Interviewer: The target is a cyclophilin TM1367-like domain-containing protein from Candidatus Bathyarchaeota: MAEGEFVRFLAPRSIDAIIRKLPVEGRAALYKEEVYFEIPVRLGKEKAKSTLEEGTIAFWPMGSALCIFFGKSQPYSPVNILGKITKNLKIFKKVKSGDTIKVELIS

The starting binder is a nanobody: QVQLVESGGGLVQPGGSLRLSCAASRSISNLIFIGWYRQAPGKERESVASHLTFGSPRYADSVKGRFTISRDNAKNTVYLQMNSLKPEDTAVYYCTTLLEDEDGLSWGQGTQVTVSS

Modelled complex:
């Protein structure tokens, strides 16, 4: 189990919309060192970036997906930055294609 | 990097149907993402339909219920079935894919769809 933090200032509309839908779950699609899974939220770009740090939690508008960046790979299209994984980032190296990922609030 | 060639566009009357094809130059069995985008003159390119692997097909509100995305891995082809076409659907339509073993998205050259009386 990993833990992360949203930083509302980074993408307030995206984060508010996503939090309203928690808990969510999806099946992982792997690309490079990135995990993508679809969530039931429709959002456009919001302060979207194409360069980000390892451990970033983002939203990918093209795929309507949450993304976890657990290596050095960069997004191939702009993503809304939501926050960072704060605990147990390395668990994402063990995620396999099709695995279920659940996201829920812990506070 | 896969080459994508769109076809099936043309001139159609309102209420008509078209089926767009996006032929890939290699196997697409390892697709992560497929999408159809469109761009009308003077407008930005917009998403029409998309499908992330393991997700559900997604559609723009303006086309929901009228358009269907699909694929045929045996033919290395992605499709967009367009029904009940309207003049506002007039645009160049592009397909895009992300394959597991490639670097970034691939885009086709586009096919023109014109809906006019």
């Amino acid at each position: 189990m990993a833990e992360g933090e949203f930083v509302r200032f980074l993408a307030p509309r995206s984060i508010d919309a996503i939090i309203r839908k928690l808990p969510v779950e999806g099946r992982a699609a792997l690309y490079k060192e990135e995990v993508y899974f679809e969530i039931p939220v429709r959002l456009g770009k919001e302060k979207a970036k194409s360069t980000l740090e390892e451990g970033t939690i983002a939203f990918w508008p093209m795929g309507s997906a949450l993304c976890i960046f657990f290596g050095k790979s960069q997004p191939y299209s702009p993503v809304n930055i939501l926050g960072k994984i704060t605990k147990n980032l390395k668990i994402f190296k063990k995620v396999k294609s099709g695995d279920t990922i659940k996201v829920e609030l812990i506070s | 990097q896969v080459q994508l060639v769109e076809s099936g566009g043309g001139l159609v009357q309102p209420g008509g149907s078209l089926r767009l094809s996006c032929a890939a130059s290699r196997s697409i069995s390892n697709l992560i993402f497929i999408g159809w985008y469109r761009q009308a003159p003077g407008k930005e390119r917009e998403s029409v339909a998309s499908h992330l692997t393991f997700g559900s097909p997604r559609y723009a509100d303006s086309v929901k219920g009228r358009f269907t995305i699909s694929r045929d891995n045996a033919k290395n082809t992605v499709y967009l079935q367009m029904n009940s076409l309207k003049p506002e659907d007039t645009a160049v339509y592009y397909c895009t894919t992300l394959l597991e073993d490639e670097d970034g998205l691939s885009w086709g050259q586009g096919t023109q769809v014109t809906v006019s009386s």

Where do they meet?

Designer: The nanobody's CDR2 loop lies against target strand residues Arg27, Ala28, Phe37 and Glu38. In CDR1, Phe33 covers target Trp60, Met62 and Gly63, while CDR3 gathers around target Tyr31. Numbering is sequential along each chain, not by an antibody scheme. Every structure and binding outcome here is a computational prediction, not a measurement.

Interviewer: The first design changes binder serine 56 to threonine in CDR2 and glutamate 102 to aspartate in CDR3. What happens?

Designer: It is a better predicted binder and becomes the running best. Thr56 keeps the backbone hydrogen bond to target Glu38 and adds a side-chain bond, while Asp102 retains the backbone bond to target Tyr31. Binder Arg58 also gains a hydrogen bond to the backbone of target Val41. Neither substitution can be credited alone.

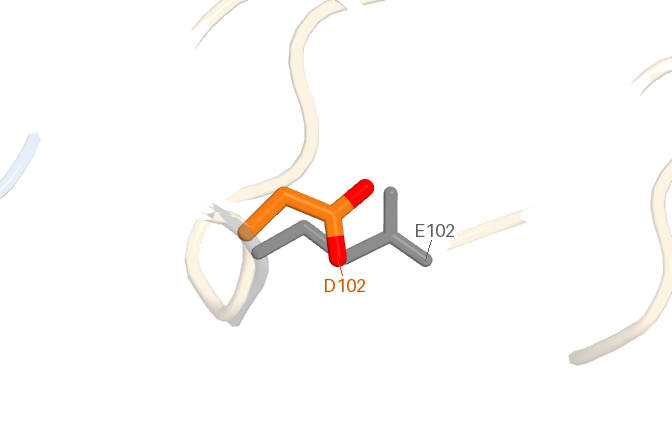
Glutamate 102 to aspartate, old side chain gray and new orange, with no target residue near enough to appear in blue. These views use one predicted model apiece and draw its polar contacts as dashes; only those that persist from model to model count as bonds in the text.

Interviewer: What about leucine 52 to phenylalanine in CDR2, with leucine 105 to glycine in CDR3?

Designer: That pair makes a poorer predicted binder. Leu52 rests on target Phe37 and Glu38; the ring leaves Phe37 and spreads to residues including Tyr36 and Trp60. Gly105 gives up leucine's contact with target Met62, and binder Thr56 loses its bonds to target Glu38. New hydrogen bonds to target Met62 and Tyr76 apparently fail to compensate.

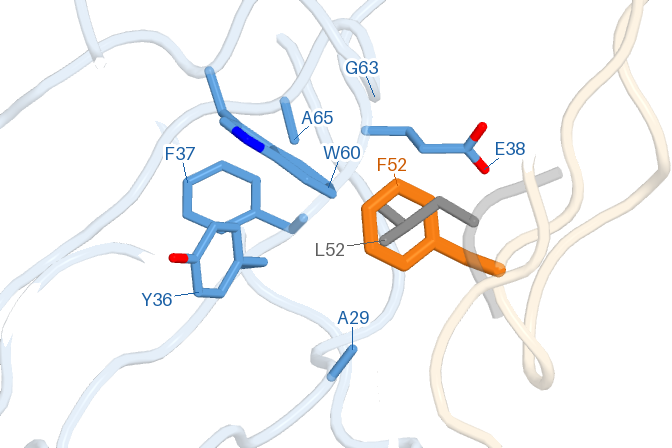
Leucine 52 to phenylalanine, among target Tyr36, Phe37, Glu38 and Trp60.

Interviewer: And serine 50 to histidine with phenylalanine 54 to valine, both in CDR2?

Designer: The result is a far poorer predicted binder. Where serine only grazes target Met62, histidine hydrogen-bonds to the backbone of Met62 and Gly63. But Val54, though touching target Arg27 and Ala29, loses Ala28, Ser97 and Gly98, and binder Phe33 and Leu52 also lose packing. Either substitution could be responsible.

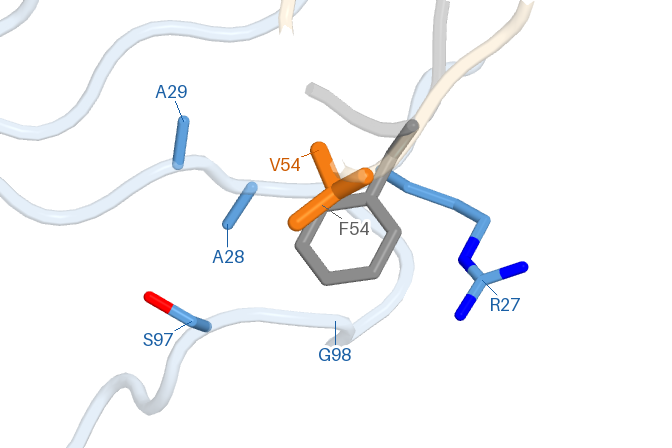
Phenylalanine 54 to valine, beside target Arg27, Ala28, Ala29, Ser97 and Gly98.

Interviewer: How does phenylalanine 54 to leucine fare alone?

Designer: It is a far poorer predicted binder. Leucine keeps target Arg27 but no longer reaches Ala28, Ser97 or Gly98. Both side chains are hydrophobic, so this patch probably needs the reach and flat face of the ring.

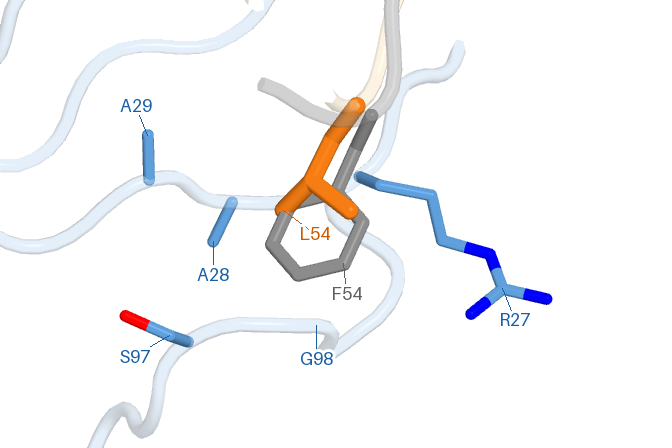
Phenylalanine 54 to leucine, with target Arg27, Ala28, Ser97 and Gly98.

Interviewer: What does leucine 99 to threonine do in CDR3?

Designer: It gives a far poorer predicted binder. Either residue only brushes target Tyr31, and although binder Arg58 loses its bond to target Val41, the contacts don't explain so large a drop.

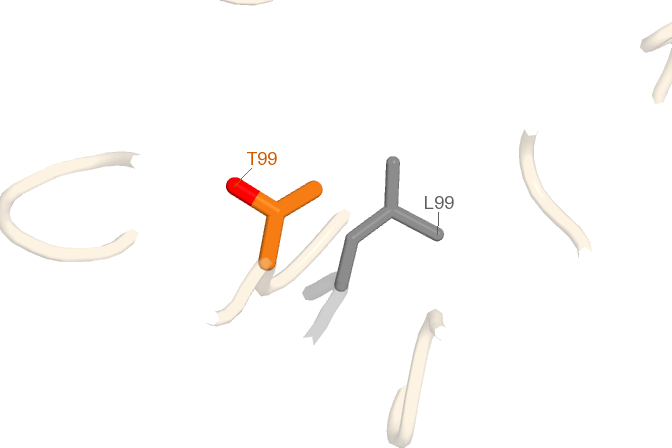
Leucine 99 to threonine, with no target residue close enough to draw.

Interviewer: Take isoleucine 32 to arginine in CDR1, with threonine 96 to methionine in CDR3.

Designer: This is a far poorer predicted binder, and it cannot be placed reliably on the target. In the running best, Ile32 leans on target Tyr31 and Thr96 skims target Met62. Longer side chains might crowd the interface, but there are no dependable new contacts to judge by.

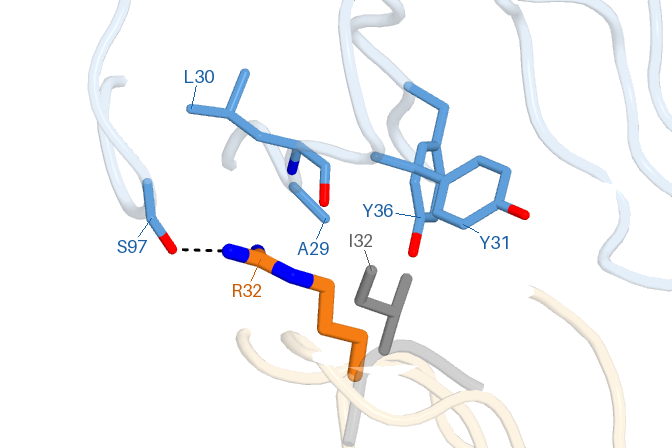
Isoleucine 32 to arginine, near target Ala29, Leu30, Tyr31 and Tyr36.

Interviewer: What of isoleucine 34 to threonine in CDR1 and threonine 53 to isoleucine in CDR2?

Designer: Together they make a better predicted binder, and both join the running best. Thr53 hardly reaches target Ala29, whereas isoleucine settles against it, a plausible hydrophobic match for alanine's methyl group. Position 34 has no stable target contact either way, though it could contribute indirectly.

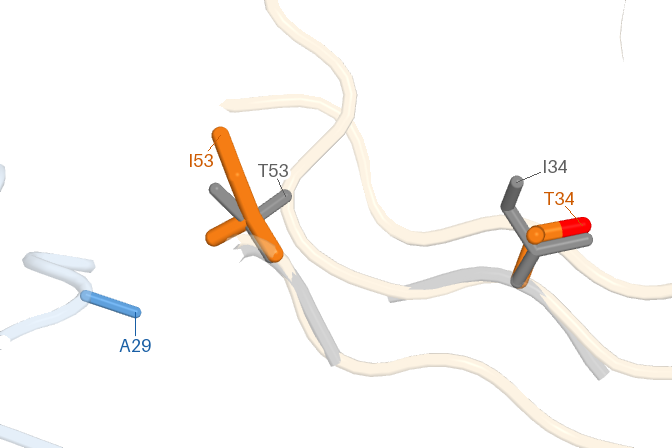
Threonine 53 to isoleucine and isoleucine 34 to threonine, with target Ala29.

Interviewer: And asparagine 30 to aspartate in CDR1?

Designer: That design is a poorer predicted binder. The substitution adds negative charge at a position that never steadily engages the target. Binder Arg58 loses its bond to target Val41, but the cause of the decline is unclear.

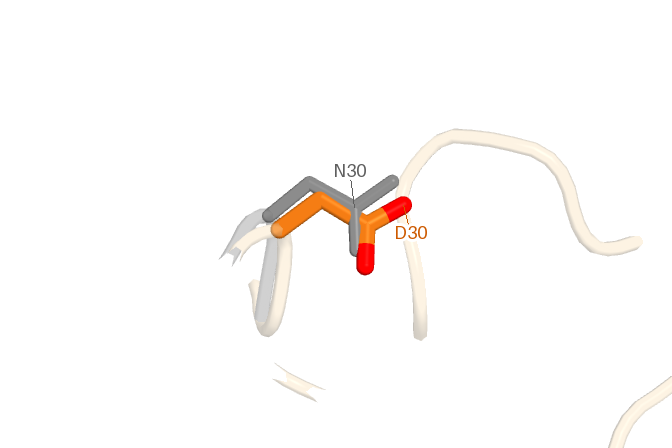
Asparagine 30 to aspartate, with no target residue within drawing range.

Interviewer: What follows from aspartate 103 to methionine in CDR3?

Designer: It is about as good a predicted binder, so the running best stands. Asp103 forms a salt bridge with target Lys32 and lies against Tyr76, while methionine only skims target Tyr31 and Lys32. The bridge seems dispensable here, perhaps because water competes for those charges.

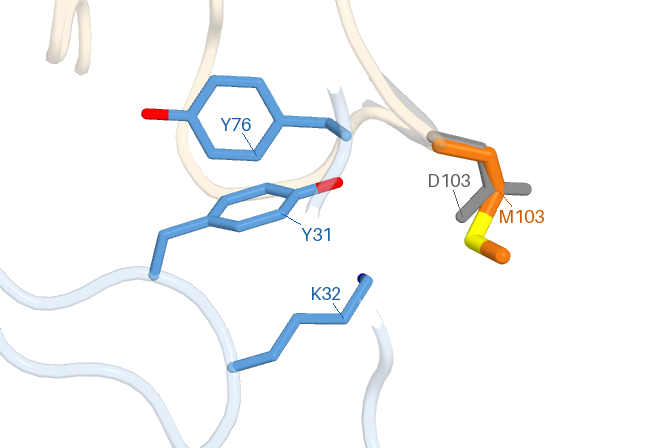
Aspartate 103 to methionine, beside target Tyr31, Lys32 and Tyr76.

Interviewer: How about proline 57 to isoleucine in CDR2, plus glutamate 100 to lysine in CDR3?

Designer: They give a comparable predicted binder, and neither is kept. Position 57 still lacks a lasting target contact, and position 100 only grazes target Tyr31 with either charge. Binder Trp107 gains packing on target Met62, while binder Arg58 nears the similarly positive target Arg42, effects that may offset each other.

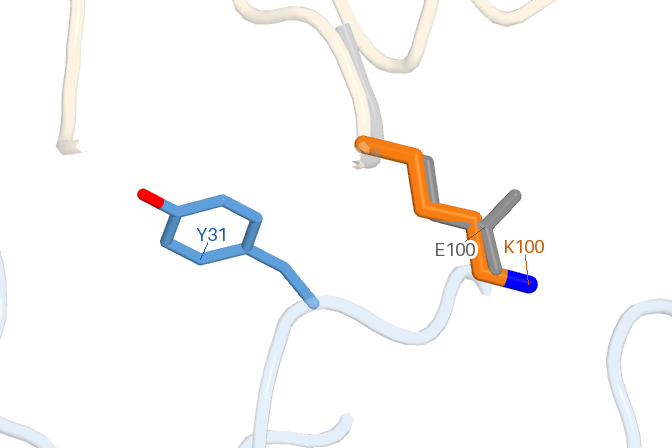
Glutamate 100 to lysine, near target Tyr31.

Interviewer: What happens when isoleucine 32 to valine accompanies phenylalanine 54 to leucine?

Designer: A far poorer predicted binder results. Val32 loses the packing on target Tyr31. Leu54 touches target Arg27, Ala29 and Ser97 but misses Ala28 and Gly98, and binder Ile53 comes off Ala29. Leu54 alone is already very costly, so valine need not be to blame.

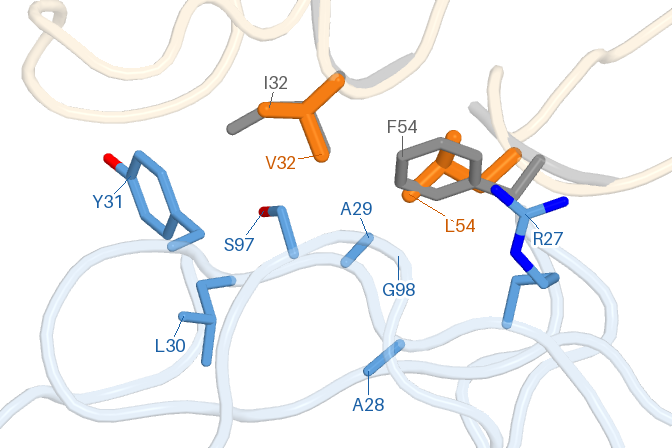
Phenylalanine 54 to leucine and isoleucine 32 to valine, with target Arg27 through Tyr31, Ser97 and Gly98.

Interviewer: Consider serine 50 to isoleucine and leucine 52 to asparagine in CDR2.

Designer: They produce a far poorer predicted binder. Ile50 gains contact with target Gly63, but polar Asn52 makes only glancing contacts where leucine rests on target Glu38. Despite gains elsewhere, binder Phe33 loses target Met62, Ile53 loses target Ala29, and Phe54 loses target Ala28. The pair may disturb how the surrounding hydrophobic residues sit.

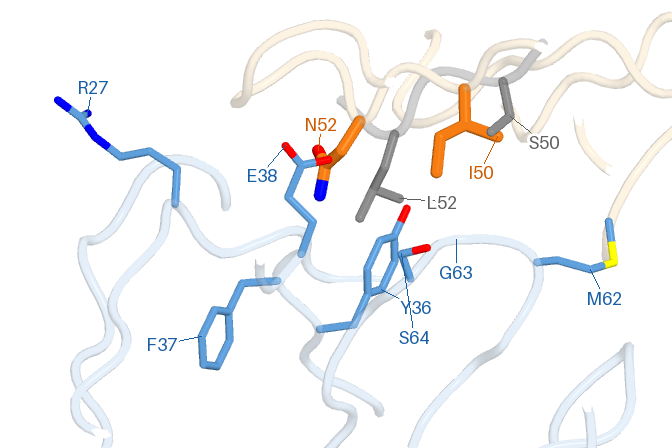
Leucine 52 to asparagine and serine 50 to isoleucine, among target Tyr36, Phe37, Glu38, Met62 and Gly63.

Interviewer: And serine 50 to valine, with glycine 104 to leucine in CDR3?

Designer: This design is a far poorer predicted binder, with no trustworthy bound arrangement. Beforehand, Ser50 lightly touches target Met62 and the Gly104 backbone hydrogen-bonds to target Tyr31. Either position may lack room for a branched side chain.

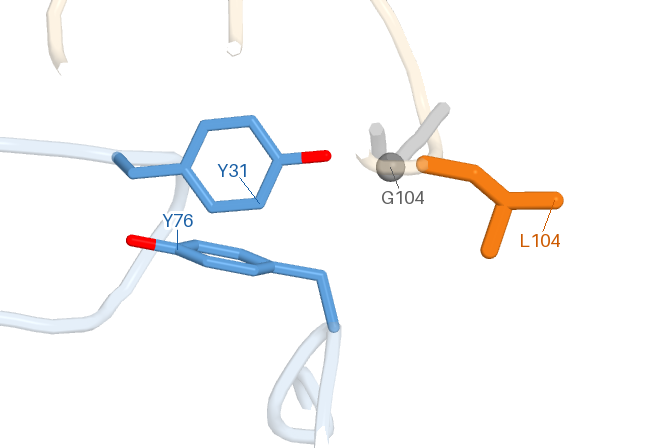
Glycine 104 to leucine, beside target Tyr31 and Tyr76.

Interviewer: What does isoleucine 32 to glycine do in CDR1?

Designer: It yields a better predicted binder, the new running best. Glycine gives up the packing on target Tyr31 and only brushes Ala29 and Tyr36, but binder Leu52 now settles against target Tyr36 and Gly63. Removing bulk may let the neighbouring loop seat better, even though binder Ile53 loses target Ala29 and binder Arg58 loses its bond to target Val41.

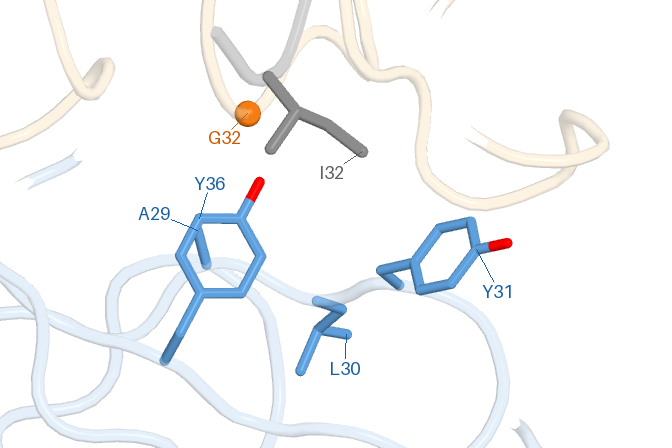
Isoleucine 32 to glycine, with target Ala29, Leu30, Tyr31 and Tyr36.

Interviewer: How does glycine 55 to aspartate in CDR2 compare?

Designer: As a predicted binder it is about the same, so glycine stays. Aspartate turns a faint contact with target Glu38 into packing, but brings negative charges together. Binder Leu52 gains target Phe37, while binder Thr56 loses its backbone bond to target Glu38. The gains and losses may cancel.

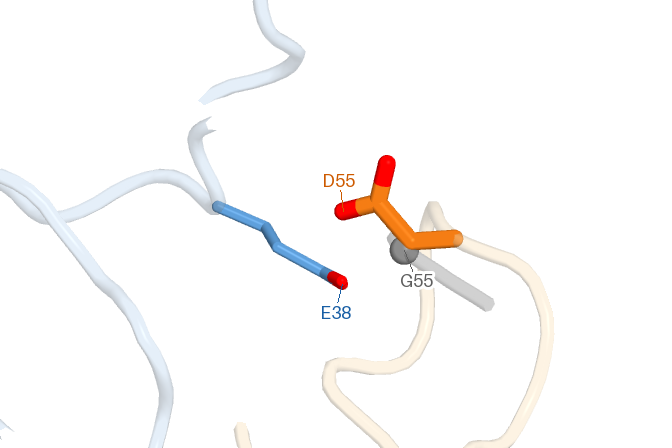
Glycine 55 to aspartate, next to target Glu38.

Interviewer: What about serine 50 to phenylalanine with leucine 52 to glutamine?

Designer: That combination is a far poorer predicted binder. Phe50 reaches target Gly63, while Gln52 keeps target Tyr36 but loses Glu38 and Gly63. Bulk at 50, polarity at 52, or both could explain it.

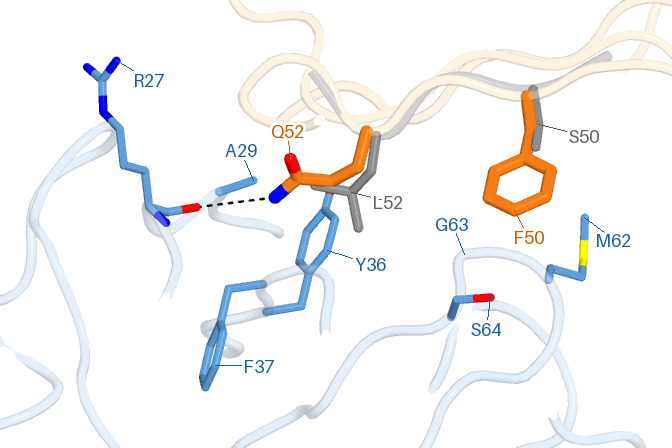
Leucine 52 to glutamine and serine 50 to phenylalanine, among target Tyr36, Phe37, Met62 and Gly63.

Interviewer: And glycine 104 to methionine in CDR3?

Designer: It makes a far poorer predicted binder. Glycine's backbone bond to target Tyr31 disappears, and methionine merely grazes Tyr31 and Tyr76. Binder Asp103 trades its salt bridge for backbone bonds to target Tyr31 and Lys32. This suggests the loop rearranges, perhaps because its earlier shape needs glycine's small size or backbone freedom.

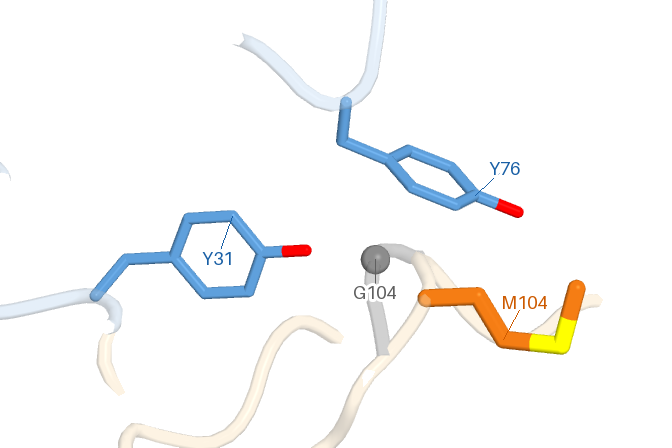
Glycine 104 to methionine, near target Tyr31 and Tyr76.

Interviewer: Which design is best overall?

Designer: The one combining isoleucine 32 to glycine, isoleucine 34 to threonine, threonine 53 to isoleucine, serine 56 to threonine and glutamate 102 to aspartate. It is a far better predicted binder than the start, with a confidently modelled interface. Its sequence is: QVQLVESGGGLVQPGGSLRLSCAASRSISNLGFTGWYRQAPGKERESVASHLIFGTPRYADSVKGRFTISRDNAKNTVYLQMNSLKPEDTAVYYCTTLLEDDDGLSWGQGTQVTVSS

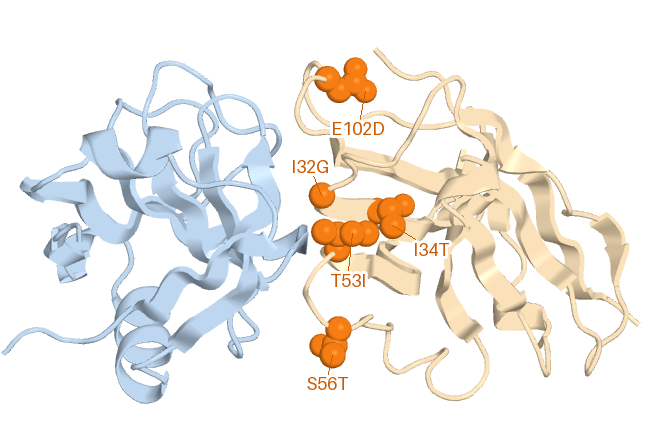
The whole final complex, target pale blue and binder pale orange, with side chains that differ from the start as orange spheres.

Interviewer: So what does this target want from a binder?

Designer: The predictions favor an aromatic ring at binder position 54, spanning target Arg27, Ala28, Ser97 and Gly98. They favor glycine at 104, bonding through its backbone to target Tyr31, and glycine over isoleucine at 32. Small Ser50 beside hydrophobic Leu52 also looks preferable, though neither is changed alone. Thr56 bonds to target Glu38, and both it and Ile53 are favored only as parts of their pairs.

Binder Phe33, Tyr37 and Leu105 surround target Met62, and binder Leu98 lies against target Tyr31, Tyr36 and Tyr76, suggesting that hydrophobic side chains belong there. Charge changes at 55, 103 and, in a pair, 100 bring no clear predicted gain. The predictions argue against shrinking Phe54, enlarging Gly104, or combining bulk at 50 with a polar 52, and they favor keeping Leu99 and Asn30 despite how little those touch the target.